The target was a putative zinc ribbon domain-containing protein from unclassified Bacteroidota.

Target sequence: MEKQICQSCGITLTEENKGLNADKSQNEEYCHYCFNYGEFTEPKMTLDLQIKKLSEMAISNFNLSEDEALTMAKKTLPKLKRWQH

Starting nanobody, numbered sequentially along the chain: QVQLVETGGGLVQTGGSLRLSCKASGRTSSIDYVGWFRQAPGKERDFVAKINWDGGSATYADSVKGRFTISRDNASNMVYLLMNNLKPEDTAVYYCAALSLFGGASFGENNIAYWGQGTQVTVSS

In silico complex, binder last:
Amino acid sequence: MEKQICQSCGITLTEENKGLNADKSQNEEYCHYCFNYGEFTEPKMTLDLQIKKLSEMAISNFNLSEDEALTMAKKTLPKLKRWQH
Amino acid sequence: QVQLVETGGGLVQTGGSLRLSCKASGRTSSIDYVGWFRQAPGKERDFVAKINWDGGSATYADSVKGRFTISRDNASNMVYLLMNNLKPEDTAVYYCAALSLFGGASFGENNIAYWGQGTQVTVSS
């Protein structure tokens, strides 16, 4: 079973959390927290800031060390379409 | 996307032992860490123990080191917390939790972890 992930933040895409294209159809690459009506919700976000944001959530919500959180975030985020040039 | 169900709670005397079990189901391949947290009446939820889903090293809160052991069985998606030498201050609702950075916990809802409903552990003197 193929699983799609948000190409901006990495979460699993579901029928309920897909973002919307400009024509209001469902976007198949980004979730609604990252992408809505054809635009990124945080257009100035950078890979480094996204890594920091996810790392801080893992530390605060699950008692990870900084090294554990960074290793997890750096394993996936740089590979996502939004962050590749 | 990940469901967690705890069992094994109950009443035990000081010095006794108890083993909590947690069954993970759903998208368990997306789990990065699994662990146990506890909440005593009137207190905030506290970390107890965690282990890397792939069977890596375990980490424990200082208050339980040497007494509690977390383990997991990949084949059955079971996570266990063996609690030895229990004390009255260990009395709490124990929650199994799974961290899945990318497993469907809402990024905008400030949560990358899944939680069970909890199981009560009561340690009598």

All structures and binding effects described here were predicted by a model, and none is an experimental result.

## Round 1: CDR1 and CDR3

Y33R+G103L+G108F+N110Y ranked lower than the starting nanobody, which remained the parent sequence. Binder Y33 had rested against target F62, L64 and M72, a hydrophobic patch probably ill suited to arginine. The variant could not be placed reliably, however, and no single swap could be blamed.

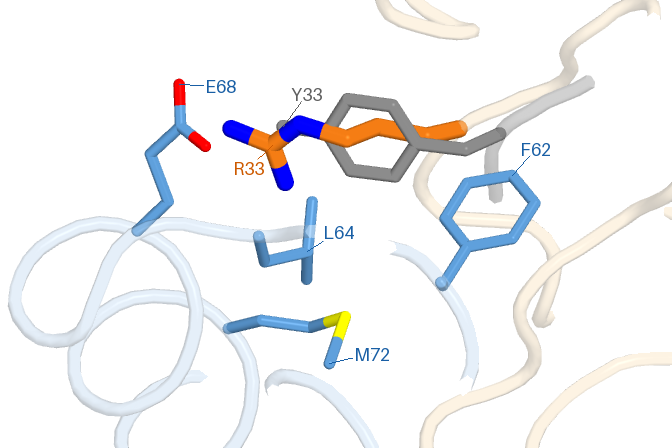
Y33R beside target F62, L64, E68 and M72, with the old side chain gray, the new one orange and target residues blue. Only one of the repeated predictions is pictured each time, with dashes for its possible hydrogen bonds; some don't hold up in repeat predictions, and the text doesn't count them.

## Round 2: Leucine at 102

F102L was predicted to improve binding greatly and was carried forward. Phenylalanine had contacted target C9, G10, T76 and L77, with a backbone hydrogen bond to T12. Leucine gave up that bond and settled against G10, T76 and L80. Binder L101 also reached target T76, and binder R27 bonded to the G10 backbone, suggesting that the smaller hydrophobic residue let the loops seat better.

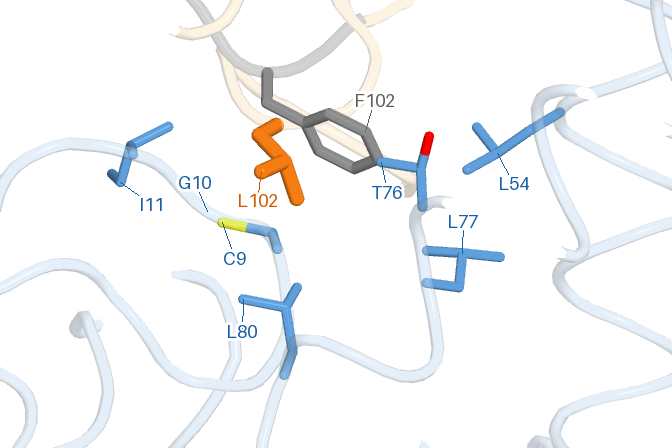
F102L among target G10, T76, L77 and L80.

## Round 3: Two aromatic residues

L102F+F107Y ranked far worse than the parent sequence and was discarded. Either ring at 107 touched target Y33, but the pose shifted and binder L101 lost target L54 and T76. Given round 2, the returning phenylalanine was the likelier cause.

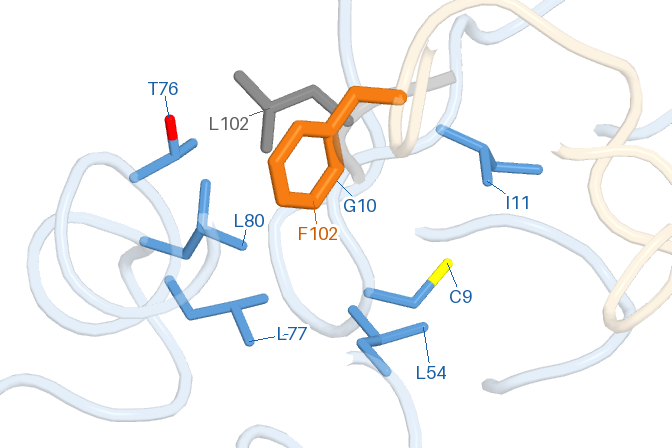
L102F among target G10, L54, T76 and L77.

## Round 4: Positions 32 and 106

D32G+S106E was expected to hurt, so neither swap stayed. Glycine lost the contact that binder D32 had made with target M72. At 106, a serine that grazed target C9 became a glutamate against I11, a nonpolar partner that may have offered its charge little.

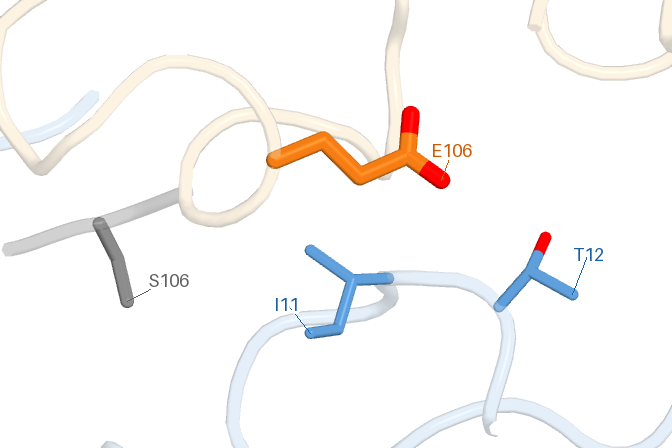
S106E near target I11 and T12, with the old binder laid onto the new pose.

## Round 5: Tyrosine at 97

A97Y ranked lower and was dropped. Both residues touched target F62, but the larger ring apparently pushed the binder into another pose. Binder Y33 lost F62 and binder L101 lost target L54, while the gains included a salt bridge from binder D32 to target K75.

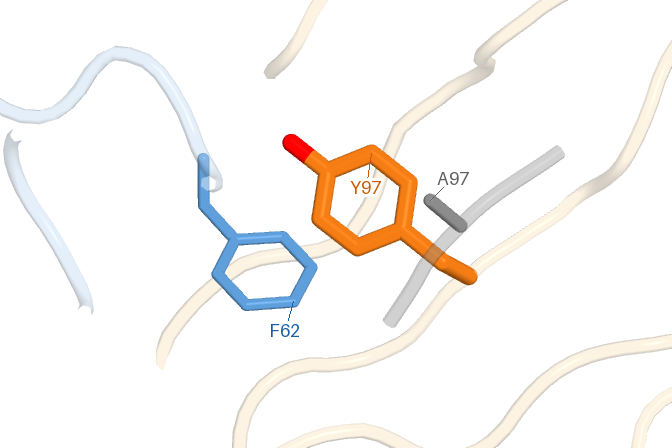
A97Y beside target F62.

## Round 6: CDR2 and CDR3

The D54E+A105G+F107K+I112K variant was expected to be a stronger binder and became the parent sequence. In a shifted pose, the longer E54 formed a salt bridge with target K75, which aspartate had only brushed. Binder G105 and K107 used their backbones to hydrogen-bond with target T12 and Y33, respectively. Binder K112 kept isoleucine's contact with target M57, lost A58 and bonded to the C9 backbone. Binder G103 also gained a backbone bond to target G10. Credit belonged to the swaps as a group.

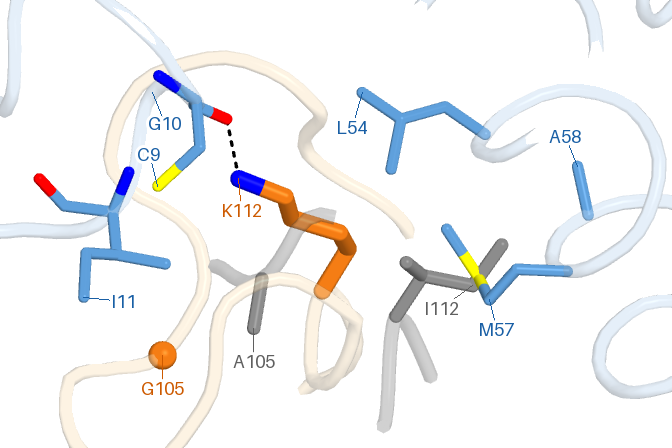
I112K and A105G near target C9, G10, L54 and M57.

## Round 7: Four CDR3 swaps

L102S+G105A+N110E+K112I was predicted to impair binding severely and was rejected. Serine traded leucine's packing against target I5, T76 and L80 for hydrogen bonds to T12. The reversions at 105 and 112 removed bonds to target T12 and C9. A new salt bridge between binder E110 and target K53 evidently did not compensate.

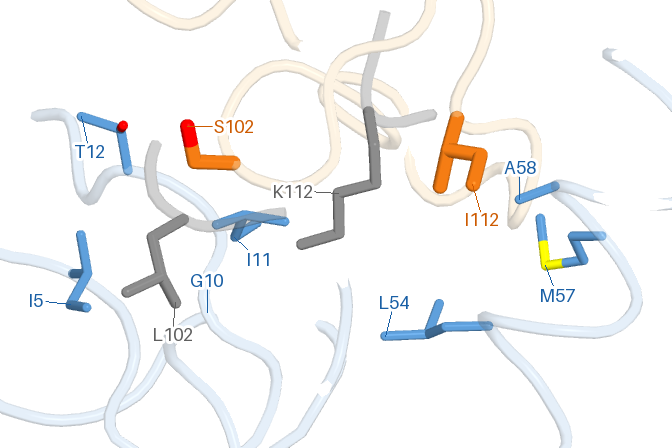
L102S and K112I near target I5, T12, M57 and A58.

## Round 8: Positions 103 and 110

G103S+N110D ranked far lower, leaving the parent sequence unchanged. Binder G103 had hydrogen-bonded to target G10 and T12, whereas N110 only skimmed the target helix around K53. Serine may have disturbed a close backbone fit, but the variant had no dependable pose to confirm this.

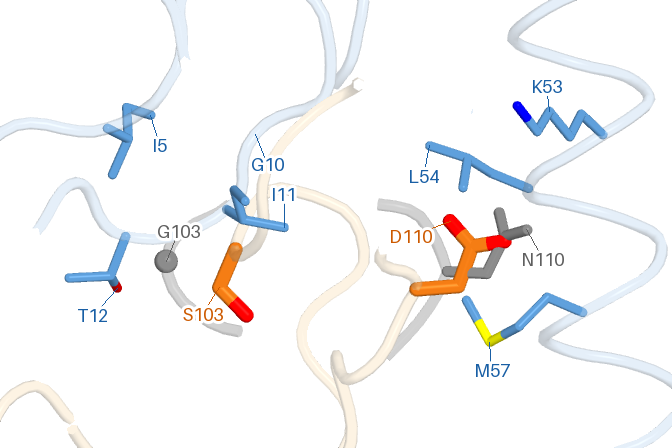
G103S+N110D laid onto the earlier pose, near target G10, T12, K53 and M57.

## Round 9: Positions 109 and 111

E109P+N111D was expected to help, and both swaps were kept. Binder E109 had formed a salt bridge with target K53 but also lay near the negatively charged target E42. Proline rested against target C9 and Y33, perhaps relieving repulsion and stiffening the loop. Binder D111 made only a glancing contact with target I11, and its contribution was not isolated.

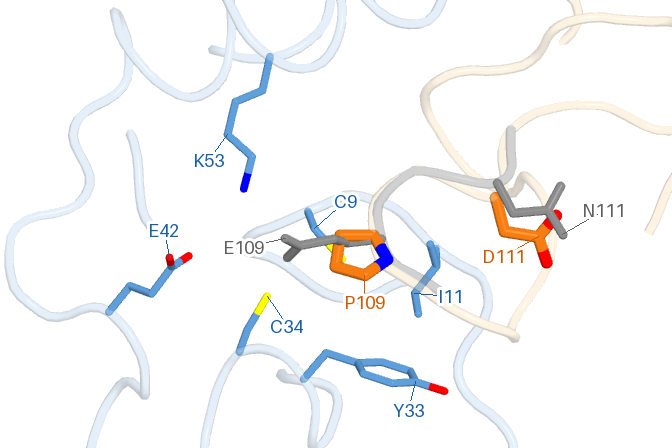
E109P+N111D near target C9, I11, Y33, E42 and K53.

## Round 10: Serine at 102

With L102S alone, the nanobody was expected to be a much weaker binder, so leucine stayed. It had nestled among target I5, T76, K79 and L80. Serine again bonded to target T12 instead, and binder L101 lost target A73 and T76. Hydrogen bonds seemed a poor substitute for nonpolar packing here.

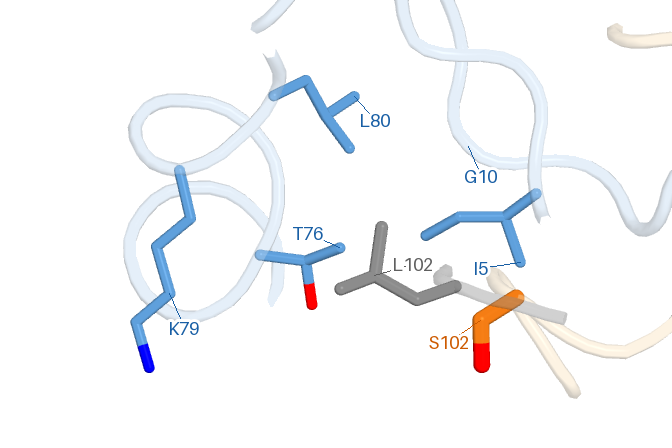
L102S among target I5, T76, K79 and L80.

## Round 11: Glycine at 102

L102G ranked far worse and was set aside. With no side chain to fill leucine's place, glycine scarcely reached target I5, G10 and T76. Binder residues 105 to 107 also lost backbone hydrogen bonds to the target, suggesting that leucine helped anchor the loop beyond it.

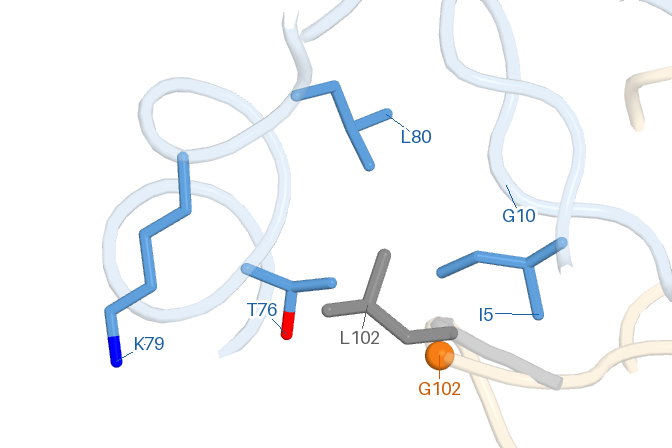
L102G among target I5, G10, T76 and L80.

## Round 12: Positions 107 and 110

K107Y+N110L ranked about level with the parent sequence and was not adopted. Residue 107 still bonded to target Y33 through its backbone, which may explain the tolerance for another side chain. Residue 110 exchanged contact with target M57 for K53 and L54.

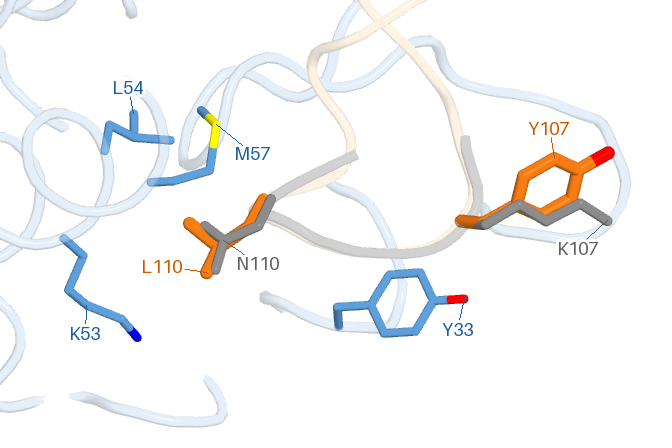
K107Y+N110L near target Y33, K53, L54 and M57.

## Round 13: Two shorter side chains

E54D+L102A was expected to hurt badly and went no further. Aspartate fell short of the salt bridge to target K75, while alanine lost leucine's packing and made only a backbone bond to target T12. The single swaps at 102 suggested that losing leucine could explain much of the drop.

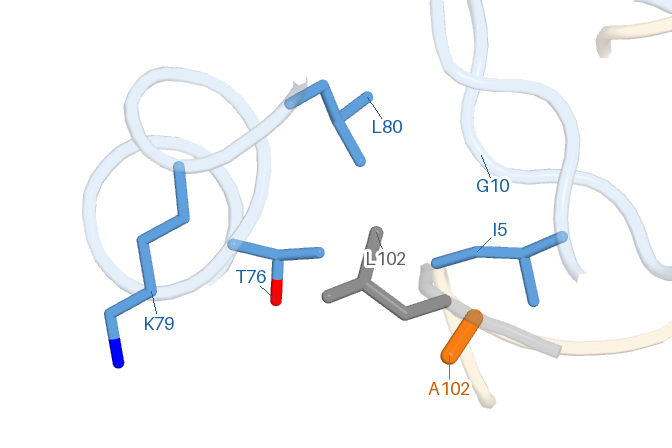
L102A among target I5, T76, K79 and L80.

## Round 14: Glutamate at 114

Y114E ranked higher and joined the parent sequence. Tyrosine had only grazed target T12, and glutamate made no lasting contact. Neighboring binder A113 regained target F62, but binder residues 104 to 106 lost backbone hydrogen bonds. The contacts did not clearly explain the gain.

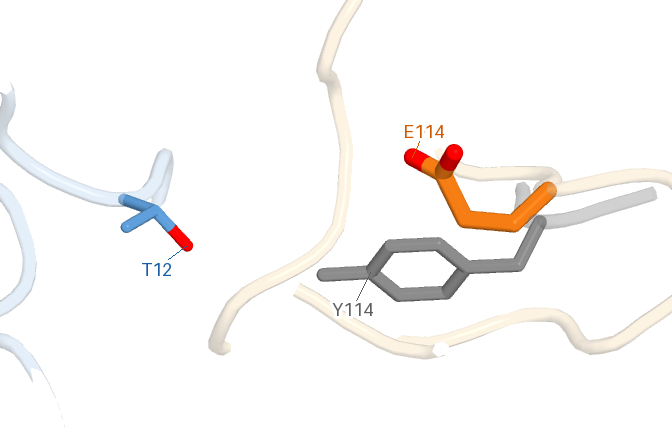
Y114E shown with target T12.

## Round 15: Leucines and a proline

G103L+G104L+S106L+G108P was predicted to impair binding sharply and was discarded. No reliable pose emerged. Of the replaced residues, only G103 had held the target through hydrogen bonds, to G10 and T12. The glycines may have allowed a loop shape that bulkier or stiffer residues could not adopt.

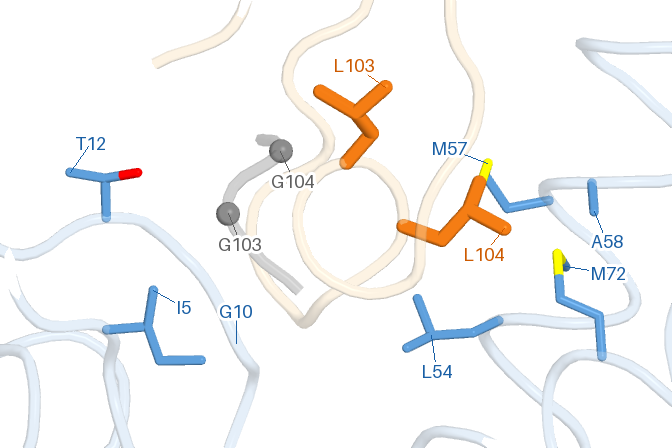
G103L and G104L laid onto the earlier pose, near target I5, G10, T12 and L54.

## Round 16: Glutamate at 101

L101E ranked far lower, and the parent sequence stood. Leucine had packed among target L54, M72, A73 and T76. Glutamate hydrogen-bonded to T76 but left L54 and A73, and the salt bridge from binder E54 to target K75 disappeared. This largely nonpolar site probably accommodated a charge poorly.

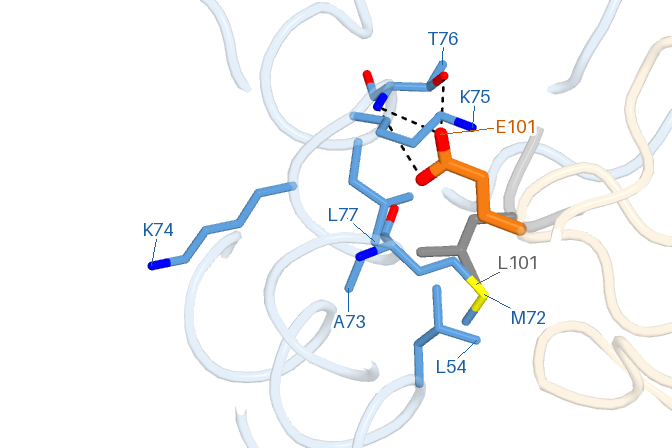
L101E among target L54, M72, A73, K75 and T76.

## Round 17: Positions 103 and 109

The G103P+P109K variant was expected to be a far weaker binder and was not kept. Its placement was uncertain. Proline restricts the backbone and lacks an amide hydrogen, so it may have broken G103's bonds to target G10 and T12. The other swap removed the ring that had lain against target C9 and Y33.

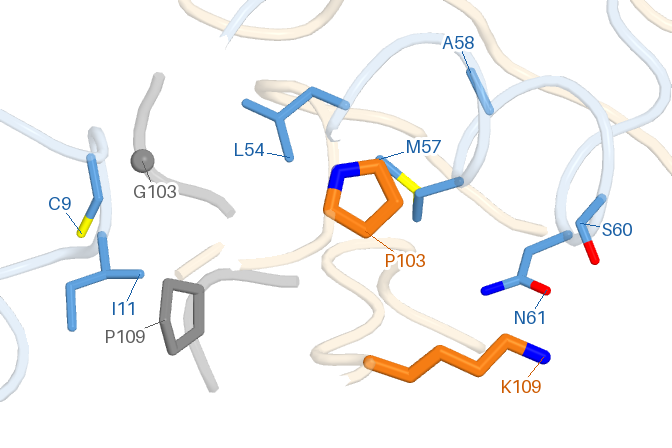
G103P+P109K laid onto the earlier pose, near target C9, I11, L54 and M57.

## The final design and its interface

The best design carried D54E+F102L+A105G+F107K+E109P+N111D+I112K+Y114E. It ranked far better than the start and had a confidently predicted interface.

Final sequence: QVQLVETGGGLVQTGGSLRLSCKASGRTSSIDYVGWFRQAPGKERDFVAKINWEGGSATYADSVKGRFTISRDNASNMVYLLMNNLKPEDTAVYYCAALSLLGGGSKGPNDKAEWGQGTQVTVSS

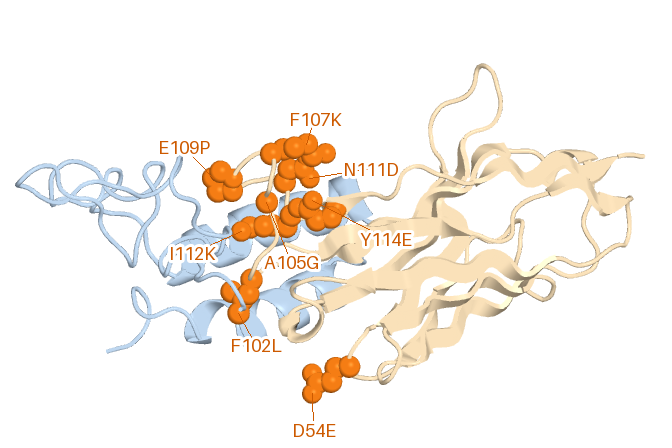
The final complex, with the target pale blue, the binder pale orange and side chains that differ from the start as orange spheres.

The predictions favored a hydrophobic core of well-matched size. Binder Y33 and L99 covered target F62, L64 and M72, with binder F37, A97 and A113 also meeting F62. Binder L101 lay among target L54, M72, A73 and T76, and binder L102 against target I5, T76 and L80. Leucine at 102 outranked both phenylalanine and the smaller residues tried.

Around that core, the favored design paired binder K50 and E54 with target E68 and K75. It held the target's C9 to T12 loop with glycine at 103, proline at 109 and lysine at 112, although none of these was tested alone. Positions 107 and 110 appeared more tolerant.

The predictions argued against a bulky ring at 97, a negative charge at 101, and small or polar residues at 102, even when they added hydrogen bonds. They also favored leaving G103 alone, since every variant that replaced it, always alongside other swaps, ranked lower and lacked a reliable pose.